# Shaping a helical minibinder against a DUF3806 protein

Our target is a DUF3806 domain-containing protein from Oxalobacteraceae, and our binder is an 84-residue helical miniprotein.

Here is the target: MQNDAGTAPGTLDGSLARITALLRELIELTGHDERDVHALELRFGDILTRTALHAPDGNHLAIMAMLPPCGDGGYRTPHGQDMEFLWDADEGRYIGLRLVPIGSLRDERSVMDAILATADMAAAWLTARRLGA

And here is the starting design: HLSPEERREREKERLRAEIRKARRALLQYMKAYLQARYDRHQAKASGKLTPEEDEEYKELLADLEDKMQREMDKIAELMAKLKQ

Predicted starting complex, target first:
């Protein structure tokens, strides 16, 4: 099963190799140290995004939006969204997680657009939570 | 003298180096773009943003987006040459 010949040529397998290579080069080019070698980090105000290949299936990019710390881990309402918000008790903050299919990504623009969209979703959620507080 | 095959391989190496350079520039423009968006938002929220300053931010953001697009266009062109 390691080499599944059932995968259509020039589709997901080709996209995976291309996007993986692109992501690795972007990570290298952000001027990292050894601790950051596995994820592309871009900051949008109070929100840090981290983007990496989703290891369990290899078919998605995992884009995490790390929200600023808050005093209450309460409950969250993951309602009909592309994005799930998870409480990180160790850091006292929510982490927004979005899985983006690799097959939907083509180049630097599509990766950056996915990251920006994820940051925008996290910012909107944060604003809504702060208004309800 | 380089053979035709050696010339082709040297050209590919040069194209790959140009792509890396363009990707590096693209990332720097994106970082600057994100910073400018954040600064503008903070100035608005604090009530310290004059109409003149807001227009300057709009011009900066437009310039950065244009530079990002130029780098992406350059990368697409270089990638096309690499496939030849």
């Amino acid at each position: 099963m390691q080499n599944d010949a059932g995968t259509a040529p020039g589709t997901l397998d080709g996209s995976l190799a291309r996007i993986t290579a692109l992501l690795r080069e972007l990570i290298e080019l952000t001027g990292h140290d050894e601790r950051d070698v596995h994820a592309l980090e871009l900051r949008f105000g109070d929100i840090l995004t981290r983007t990496a290949l989703h290891a369990p299936d290899g078919n998605h990019l995992a884009i995490m939006a790390m929200l600023p710390p808050c005093g209450d881990g309460g409950y969250r309402t993951p309602h009909g969204q592309d994005m799930e918000f998870l409480w990180d008790a160790d850091e006292g903050r929510y982490i927004g997680l979005r899985l983006v299919p690799i097959g939907s990504l083509r180049d630097e623009r599509s990766v950056m657009d996915a990251i920006l969209a994820t940051a925008d979703m996290a910012a909107a959620w944060l604003t809504a939570r702060r208004l309800g507080a | 003298h380089l053979s035709p095959e050696e010339r082709r391989e040297r050209e590919k190496e040069r194209l790959r180096a140009e792509i890396r350079k363009a990707r590096r520039a693209l990332l720097q423009y994106m970082k600057a773009y994100l910073q400018a968006r954040y600064d503008r938002h903070q100035a608005k929220a604090s009530g310290k943003l004059t109409p003149e300053e807001d227009e300057e931010y709009k011009e900066l953001l437009a310039d950065l987006e244009d530079k990002m697009q130029r780098e992406m266009d350059k990368i697409a062109e270089l990638m096309a040459k690499l496939k030849q």

Every structure and effect we discuss comes from a prediction model, so real binding may differ.

The binder lays its first helix across a surface of helices and strands. Its R23 forms salt bridges with the target's E25 and E108. Along the same helix, L27, M30 and L34 meet a hydrophobic stretch that includes the target's L29, L42, F44, M112 and L116, while R37 pairs with the target's D120. From the second helix, Q69 and M72 reach the target's R109. Each trial makes its swaps in the binder, starting from the best design so far.

## 1. R23N

We begin with R23, which rests against the target's L22 and E25 and bridges to E25 and E108. The asparagine variant is predicted to bind far less strongly than the starting design, and we drop it.

The model cannot place it with confidence. Asparagine is short and neutral, so it probably cannot replace a long, positive side chain between acidic partners.

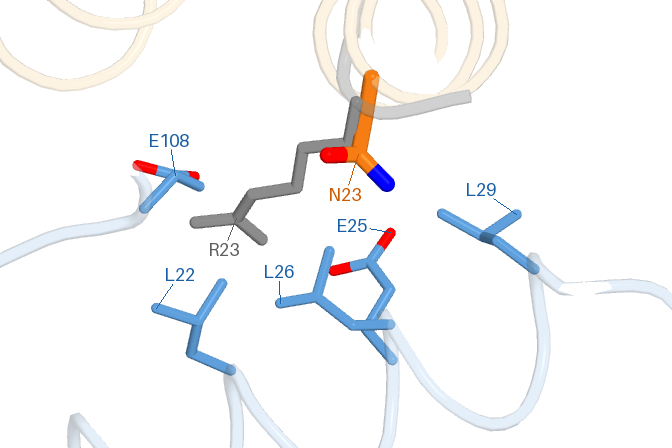
R23N laid onto the earlier pose near the target's E25 and E108, with the old side chain gray, the new one orange and target residues blue. Only one of the repeated predictions is pictured each time, with dashes for its possible hydrogen bonds; the text follows the consensus of the predictions, so the two can differ.

## 2. H41L and Q69E

H41 has no steady contact with the target, while Q69 hydrogen-bonds to the target's R109. Together, the swaps are predicted to stabilize the complex, and both carry forward.

L41 just grazes the target's F44, and E69 turns the hydrogen bond into a salt bridge. Charge pairing is an attractive explanation, but we cannot divide the credit between the swaps.

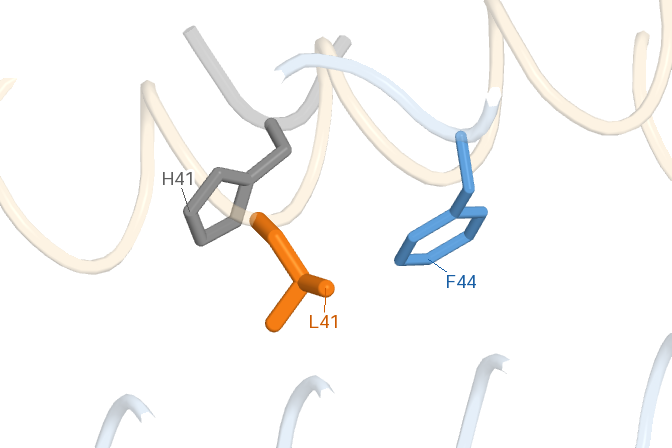
H41L beside the target's F44.

## 3. L34R

L34 sits against the target's F44. With arginine here, predicted binding trails that of the best design so far, so leucine stays.

R34 touches the target's F44 and L116 and bridges to D120, but the binder's R23 loses its bridge to E25. The new ion pair may not repay the cost of bringing charge into a largely hydrophobic patch.

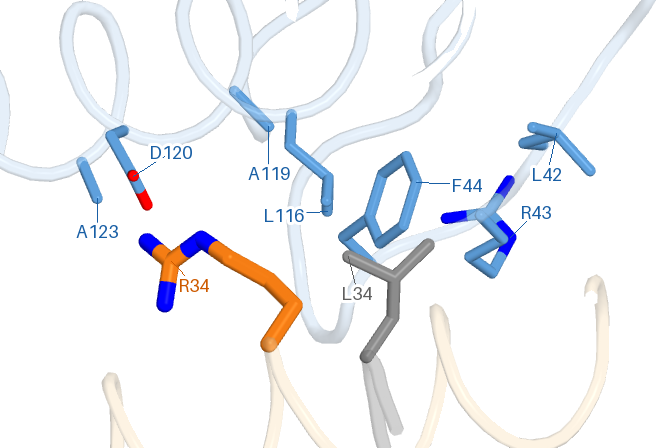
L34R near the target's F44, L116 and D120.

## 4. L34F

Now we give that same leucine, next to the target's F44, an aromatic replacement. Predicted binding gets much worse, and the swap is set aside.

No reliable pose emerges, so there are no contacts to explain why. Perhaps the ring lacks room among its present neighbors.

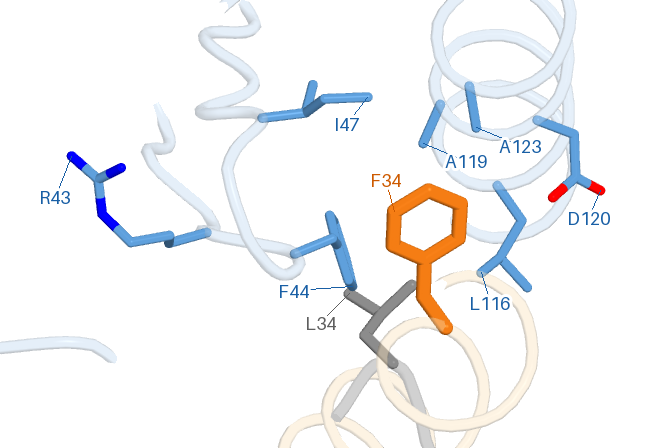
L34F among the target's F44, L116, A119 and A123.

## 5. R23F

R23 currently lies along the target's L22, E25 and L26, bridging to E25 and E108. The phenylalanine variant is expected to bind far more weakly than the best design so far, and we keep arginine.

Its placement is uncertain. A ring could cover the nearby leucines, but it offers the glutamates no positive charge, which is probably the greater need.

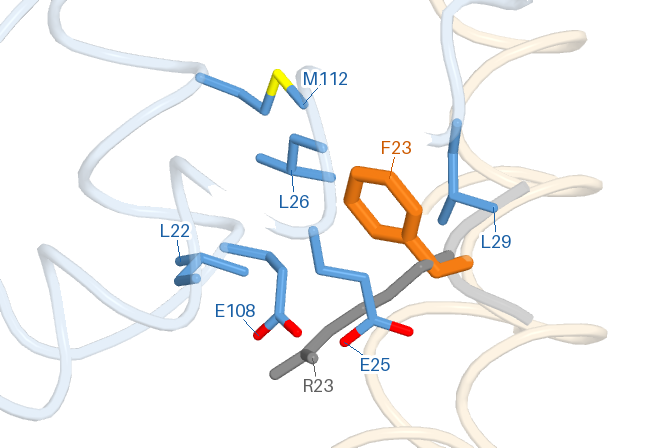
R23F laid onto the earlier pose, by the target's L22, E25, L26 and E108.

## 6. L34E

Back at L34 and its contact with the target's F44, we try an acid. The swap destabilizes the modelled complex and is not kept.

E34 touches the target's F44, L116 and A119, but sits close to D120, a like charge. The binder's R23 again loses E25. Repulsion may contribute, though with both signs of charge faring poorly, the simpler inference is that this spot prefers a nonpolar group.

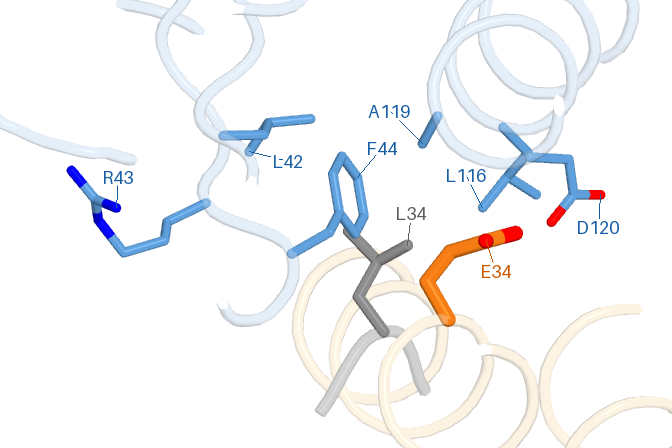
L34E near the target's F44, L116, A119 and D120.

## 7. R37K

R37 leans on the target's F44 and L116 while bridging to D120. Predicted binding by the lysine variant surpasses that of the best design so far, so K37 carries forward.

Lysine keeps the bridge and leaves those hydrophobic residues alone. Meanwhile, the binder's L34 reaches the target's A119, and its Q35 hydrogen-bonds to the backbone of the target's G45. A slimmer cation may let the helix settle more comfortably.

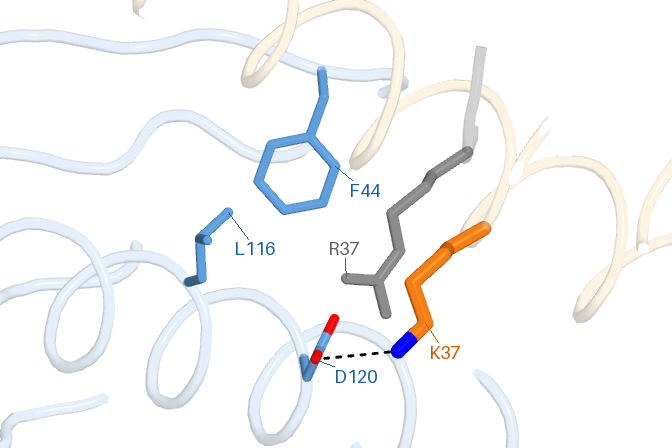
R37K with the target's F44, L116 and D120.

## 8. L41T and I75N

By now L41 rests on the target's A123 and T127, and I75 touches the target's E108. When both become polar, predicted binding gets worse, and neither swap survives.

The pose shifts, T41 only brushes the target's D120, and N75 finds no lasting partner. Lost nonpolar contact is a plausible cause, though either swap could be responsible.

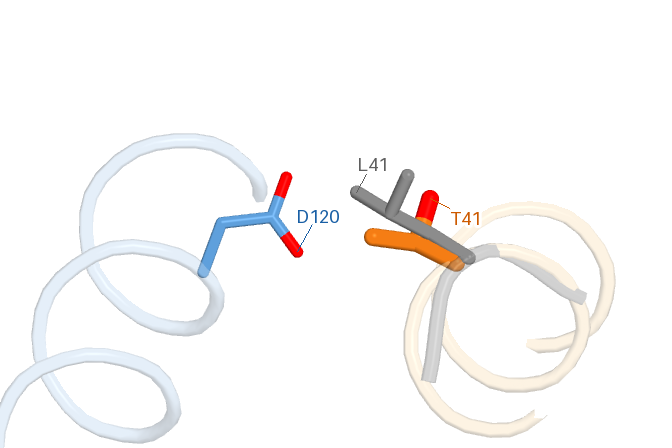
L41T near the target's D120, with the old binder laid onto the new pose.

## 9. M30V

M30 lies against the target's M112 and L116. The valine variant is predicted to bind about as strongly as the best design so far, which stays unchanged.

V30 holds on to M112 but gives up L116. Apparently a smaller hydrophobic side chain can do enough here.

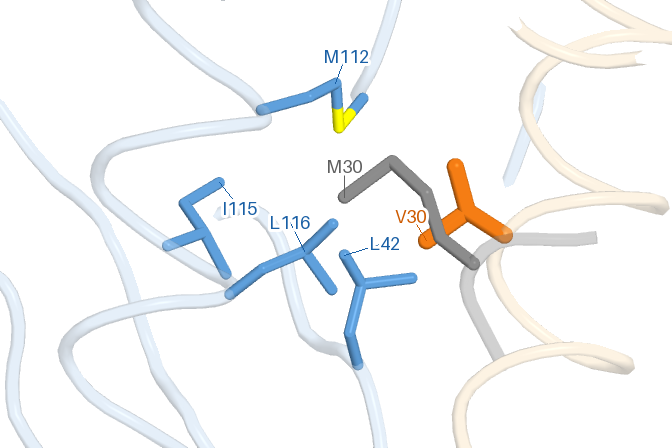
M30V beside the target's M112 and L116.

## 10. R23L

R23 now touches the target's L26 and L29 as well as its salt-bridge partners, E25 and E108. Leucine is predicted to destabilize the complex severely, so we discard it.

The model finds no convincing arrangement. Leucine can mimic arginine's hydrocarbon stem, but that seems insufficient without the charged tip.

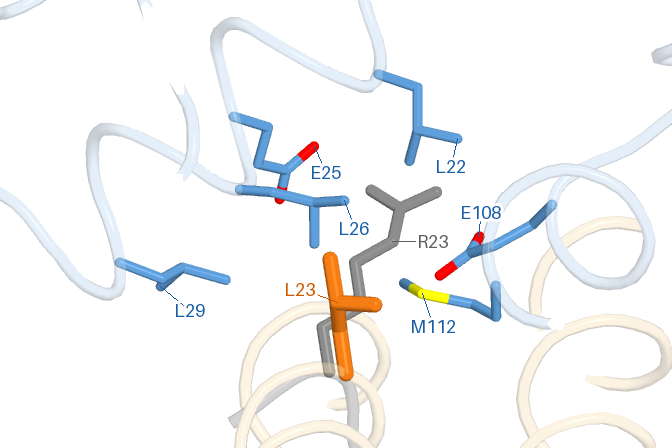
R23L laid onto the earlier pose, near the target's E25, L26, L29 and E108.

## 11. R23Y and K37R

These swaps alter the binder's R23, paired with the target's E25 and E108, and its K37, paired with D120. Predicted binding falls far behind that of the best design so far, and both are dropped.

There is no dependable pose to inspect. Tyrosine removes the charge at 23, and arginine undoes an earlier gain at 37, so both may contribute.

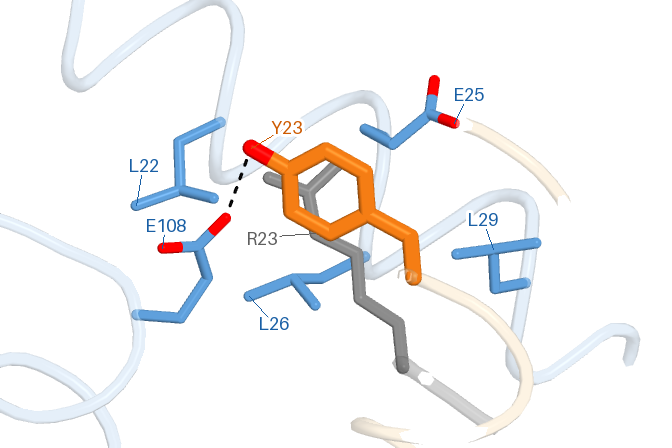
R23Y near the target's L22, E25 and E108.

## 12. R24I and L26K

The binder's R24 lightly touches the target's L29, and the binder's L26 contacts the target's M112. With this pair of swaps, modelled binding gets worse, so we move on without them.

I24 still only skims L29. In a shifted pose, K26 bridges to the target's E108, while the binder's R23 loses that partner. The lysine may simply compete for an acid already in use, although its effect is not isolated.

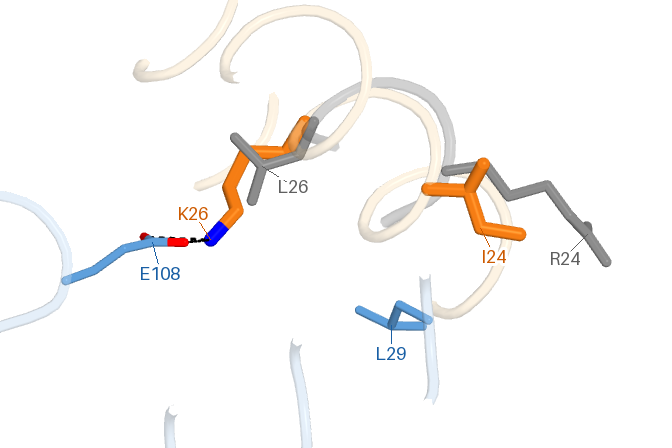
L26K and R24I by the target's E108 and L29, with the old binder laid onto the new pose.

## 13. L34F

L34 now contacts the target's F44, L116 and A119, and we try phenylalanine again. This variant is predicted to bind more strongly than the best design so far, and F34 carries forward.

The ring meets the target's F44, A119 and A123, and the binder's M30 also gains F44. Notice that this very swap fared badly in trial 4. The only sequence difference is lysine instead of arginine at 37. That arginine occupied the target's F44 and L116, so replacing it plausibly made room for the ring.

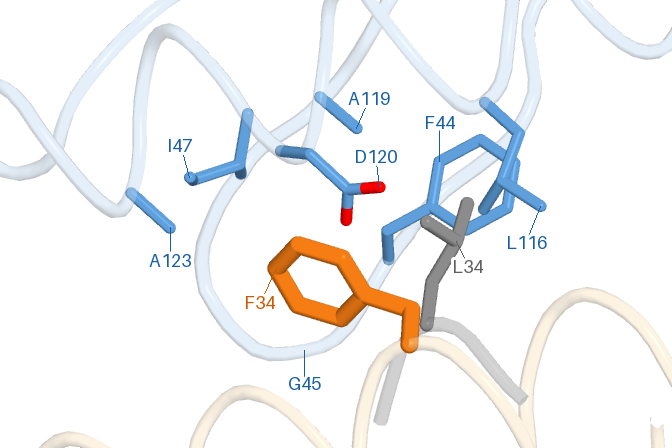
L34F among the target's F44, L116, A119 and A123.

## 14. K12Y

K12, early in the first helix, makes no consistent contact with the target. Tyrosine leaves the predicted stability of the complex essentially unchanged, and we retain lysine.

Y12 finds no steady partner either, which probably explains the indifference. Elsewhere, the binder's R16 takes over from R23 in bridging to the target's E25.

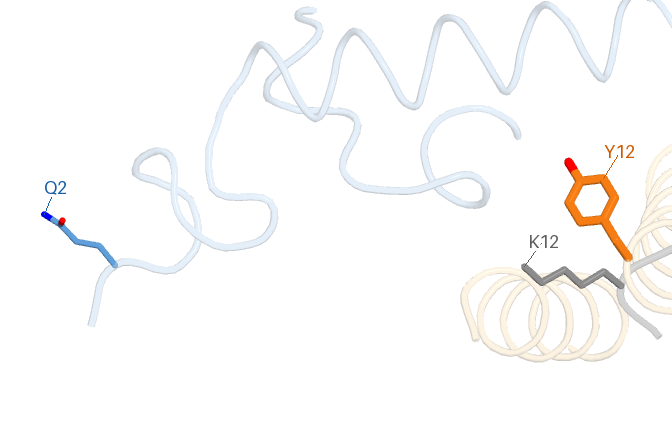
K12Y, shown with the target's Q2.

## 15. F34Y and K37L

F34 nestles against the target's F44, A119 and A123, and K37 pairs with D120. Expected binding by the double variant trails far behind that of the best design so far, and we keep neither swap.

The binder adopts a different pose. Y34 hydrogen-bonds to the target's D113 and the backbone of R109, while L37 rests on L116. The added hydroxyl, the lost salt bridge, or both may have dislodged the original arrangement.

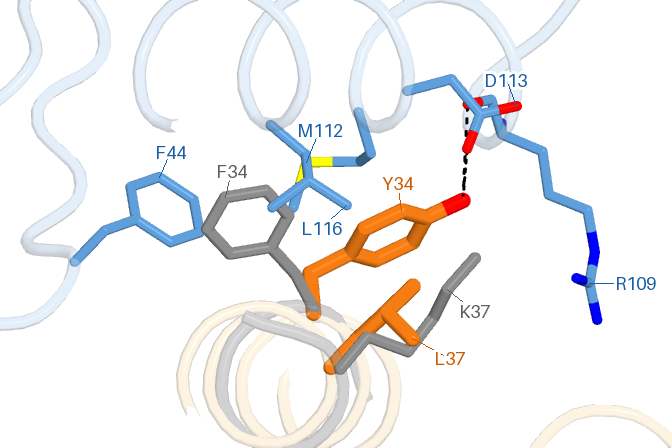
F34Y and K37L near the target's R109, D113 and L116, with the old binder laid onto the new pose.

## 16. M72I

On the second helix, M72 lies against the target's R109. With isoleucine, predicted binding gets much worse, so methionine stays.

I72 touches both R109 and M112 of the target, while salt bridges disappear between the binder's R23 and the target's E25, and the binder's D73 and R109. Branching near the backbone may fit awkwardly, but the contacts alone do not explain so large a drop.

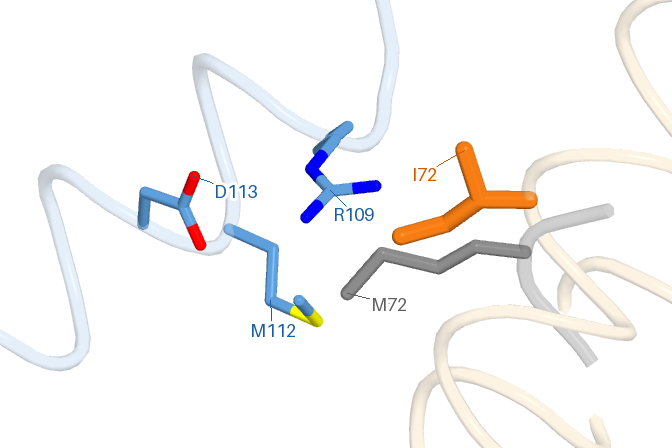
M72I beside the target's R109 and M112.

## 17. R16E and R23H

R16 has no stable target contact in the best design so far, while R23 bridges to the target's E25 and E108. The double variant is predicted to bind far less strongly, and it is set aside.

The model cannot settle on a pose. Histidine is shorter and mostly neutral, fitting the pattern at 23, though E16 could also hurt by adding negative charge near an acidic patch.

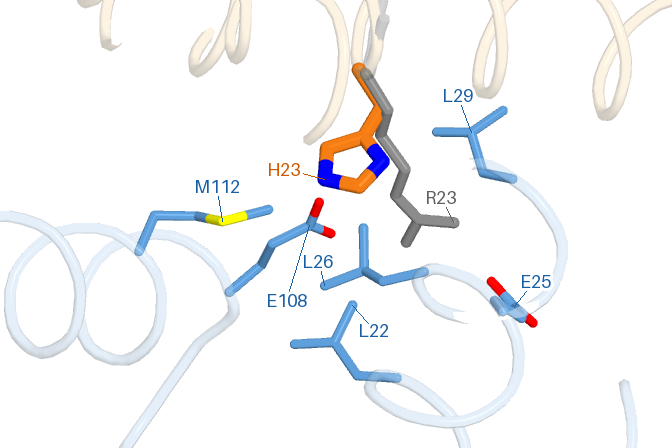
R23H laid onto the earlier pose, near the target's E25 and E108.

## 18. M72Y

We return to M72 and its contact with the target's R109. Tyrosine is predicted to stabilize the complex, and we keep it.

Y72 touches the target's R109 and M112, and the binder's F34 gains L116. Isoleucine reached the same partners, and both variants lose the binder's D73 bridge, so shape probably matters. A flat aromatic ring may suit arginine and methionine better than a compact, branched group.

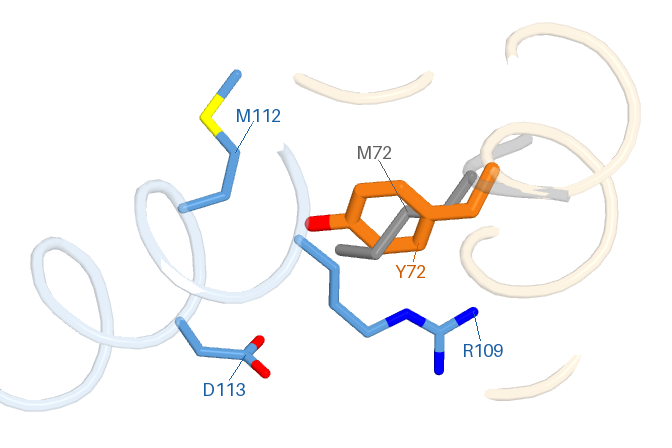
M72Y beside the target's R109 and M112.

## What this target wants

The best design overall carries L34F, R37K, H41L, Q69E and M72Y. Its modelled interface is confident, and it is predicted to bind far better than the start.

Here is its sequence: HLSPEERREREKERLRAEIRKARRALLQYMKAYFQAKYDRLQAKASGKLTPEEDEEYKELLADLEDKMEREYDKIAELMAKLKQ

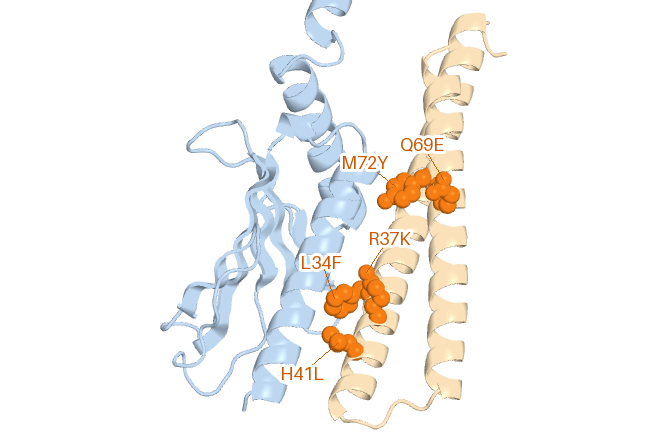
The final complex, with the target pale blue, the binder pale orange and side chains that differ from the start as orange spheres.

The predictions favor a hydrophobic center flanked by matched charges. On the binder, they want arginine at 23, facing the target's E25 and E108, and lysine at 37, facing D120. Between these, L27, M30 and F34 cover the target's L42, F44, M112 and L116. Position 30 tolerates valine, whereas phenylalanine at 34 is favored with lysine at 37 and disfavored with arginine there.

On the second helix, the predictions favor tyrosine at 72, against the target's R109 and M112. Glutamate at 69, pairing with R109, and leucine at 41, touching the target's T127, are supported only as a pair.

They argue against replacing the binder's R23, putting charge at 34 or using isoleucine at 72. More tentatively, since these swaps came in pairs, they discourage polar residues at 41 and 75, a competing cation at 26, and tyrosine at 34 with leucine at 37.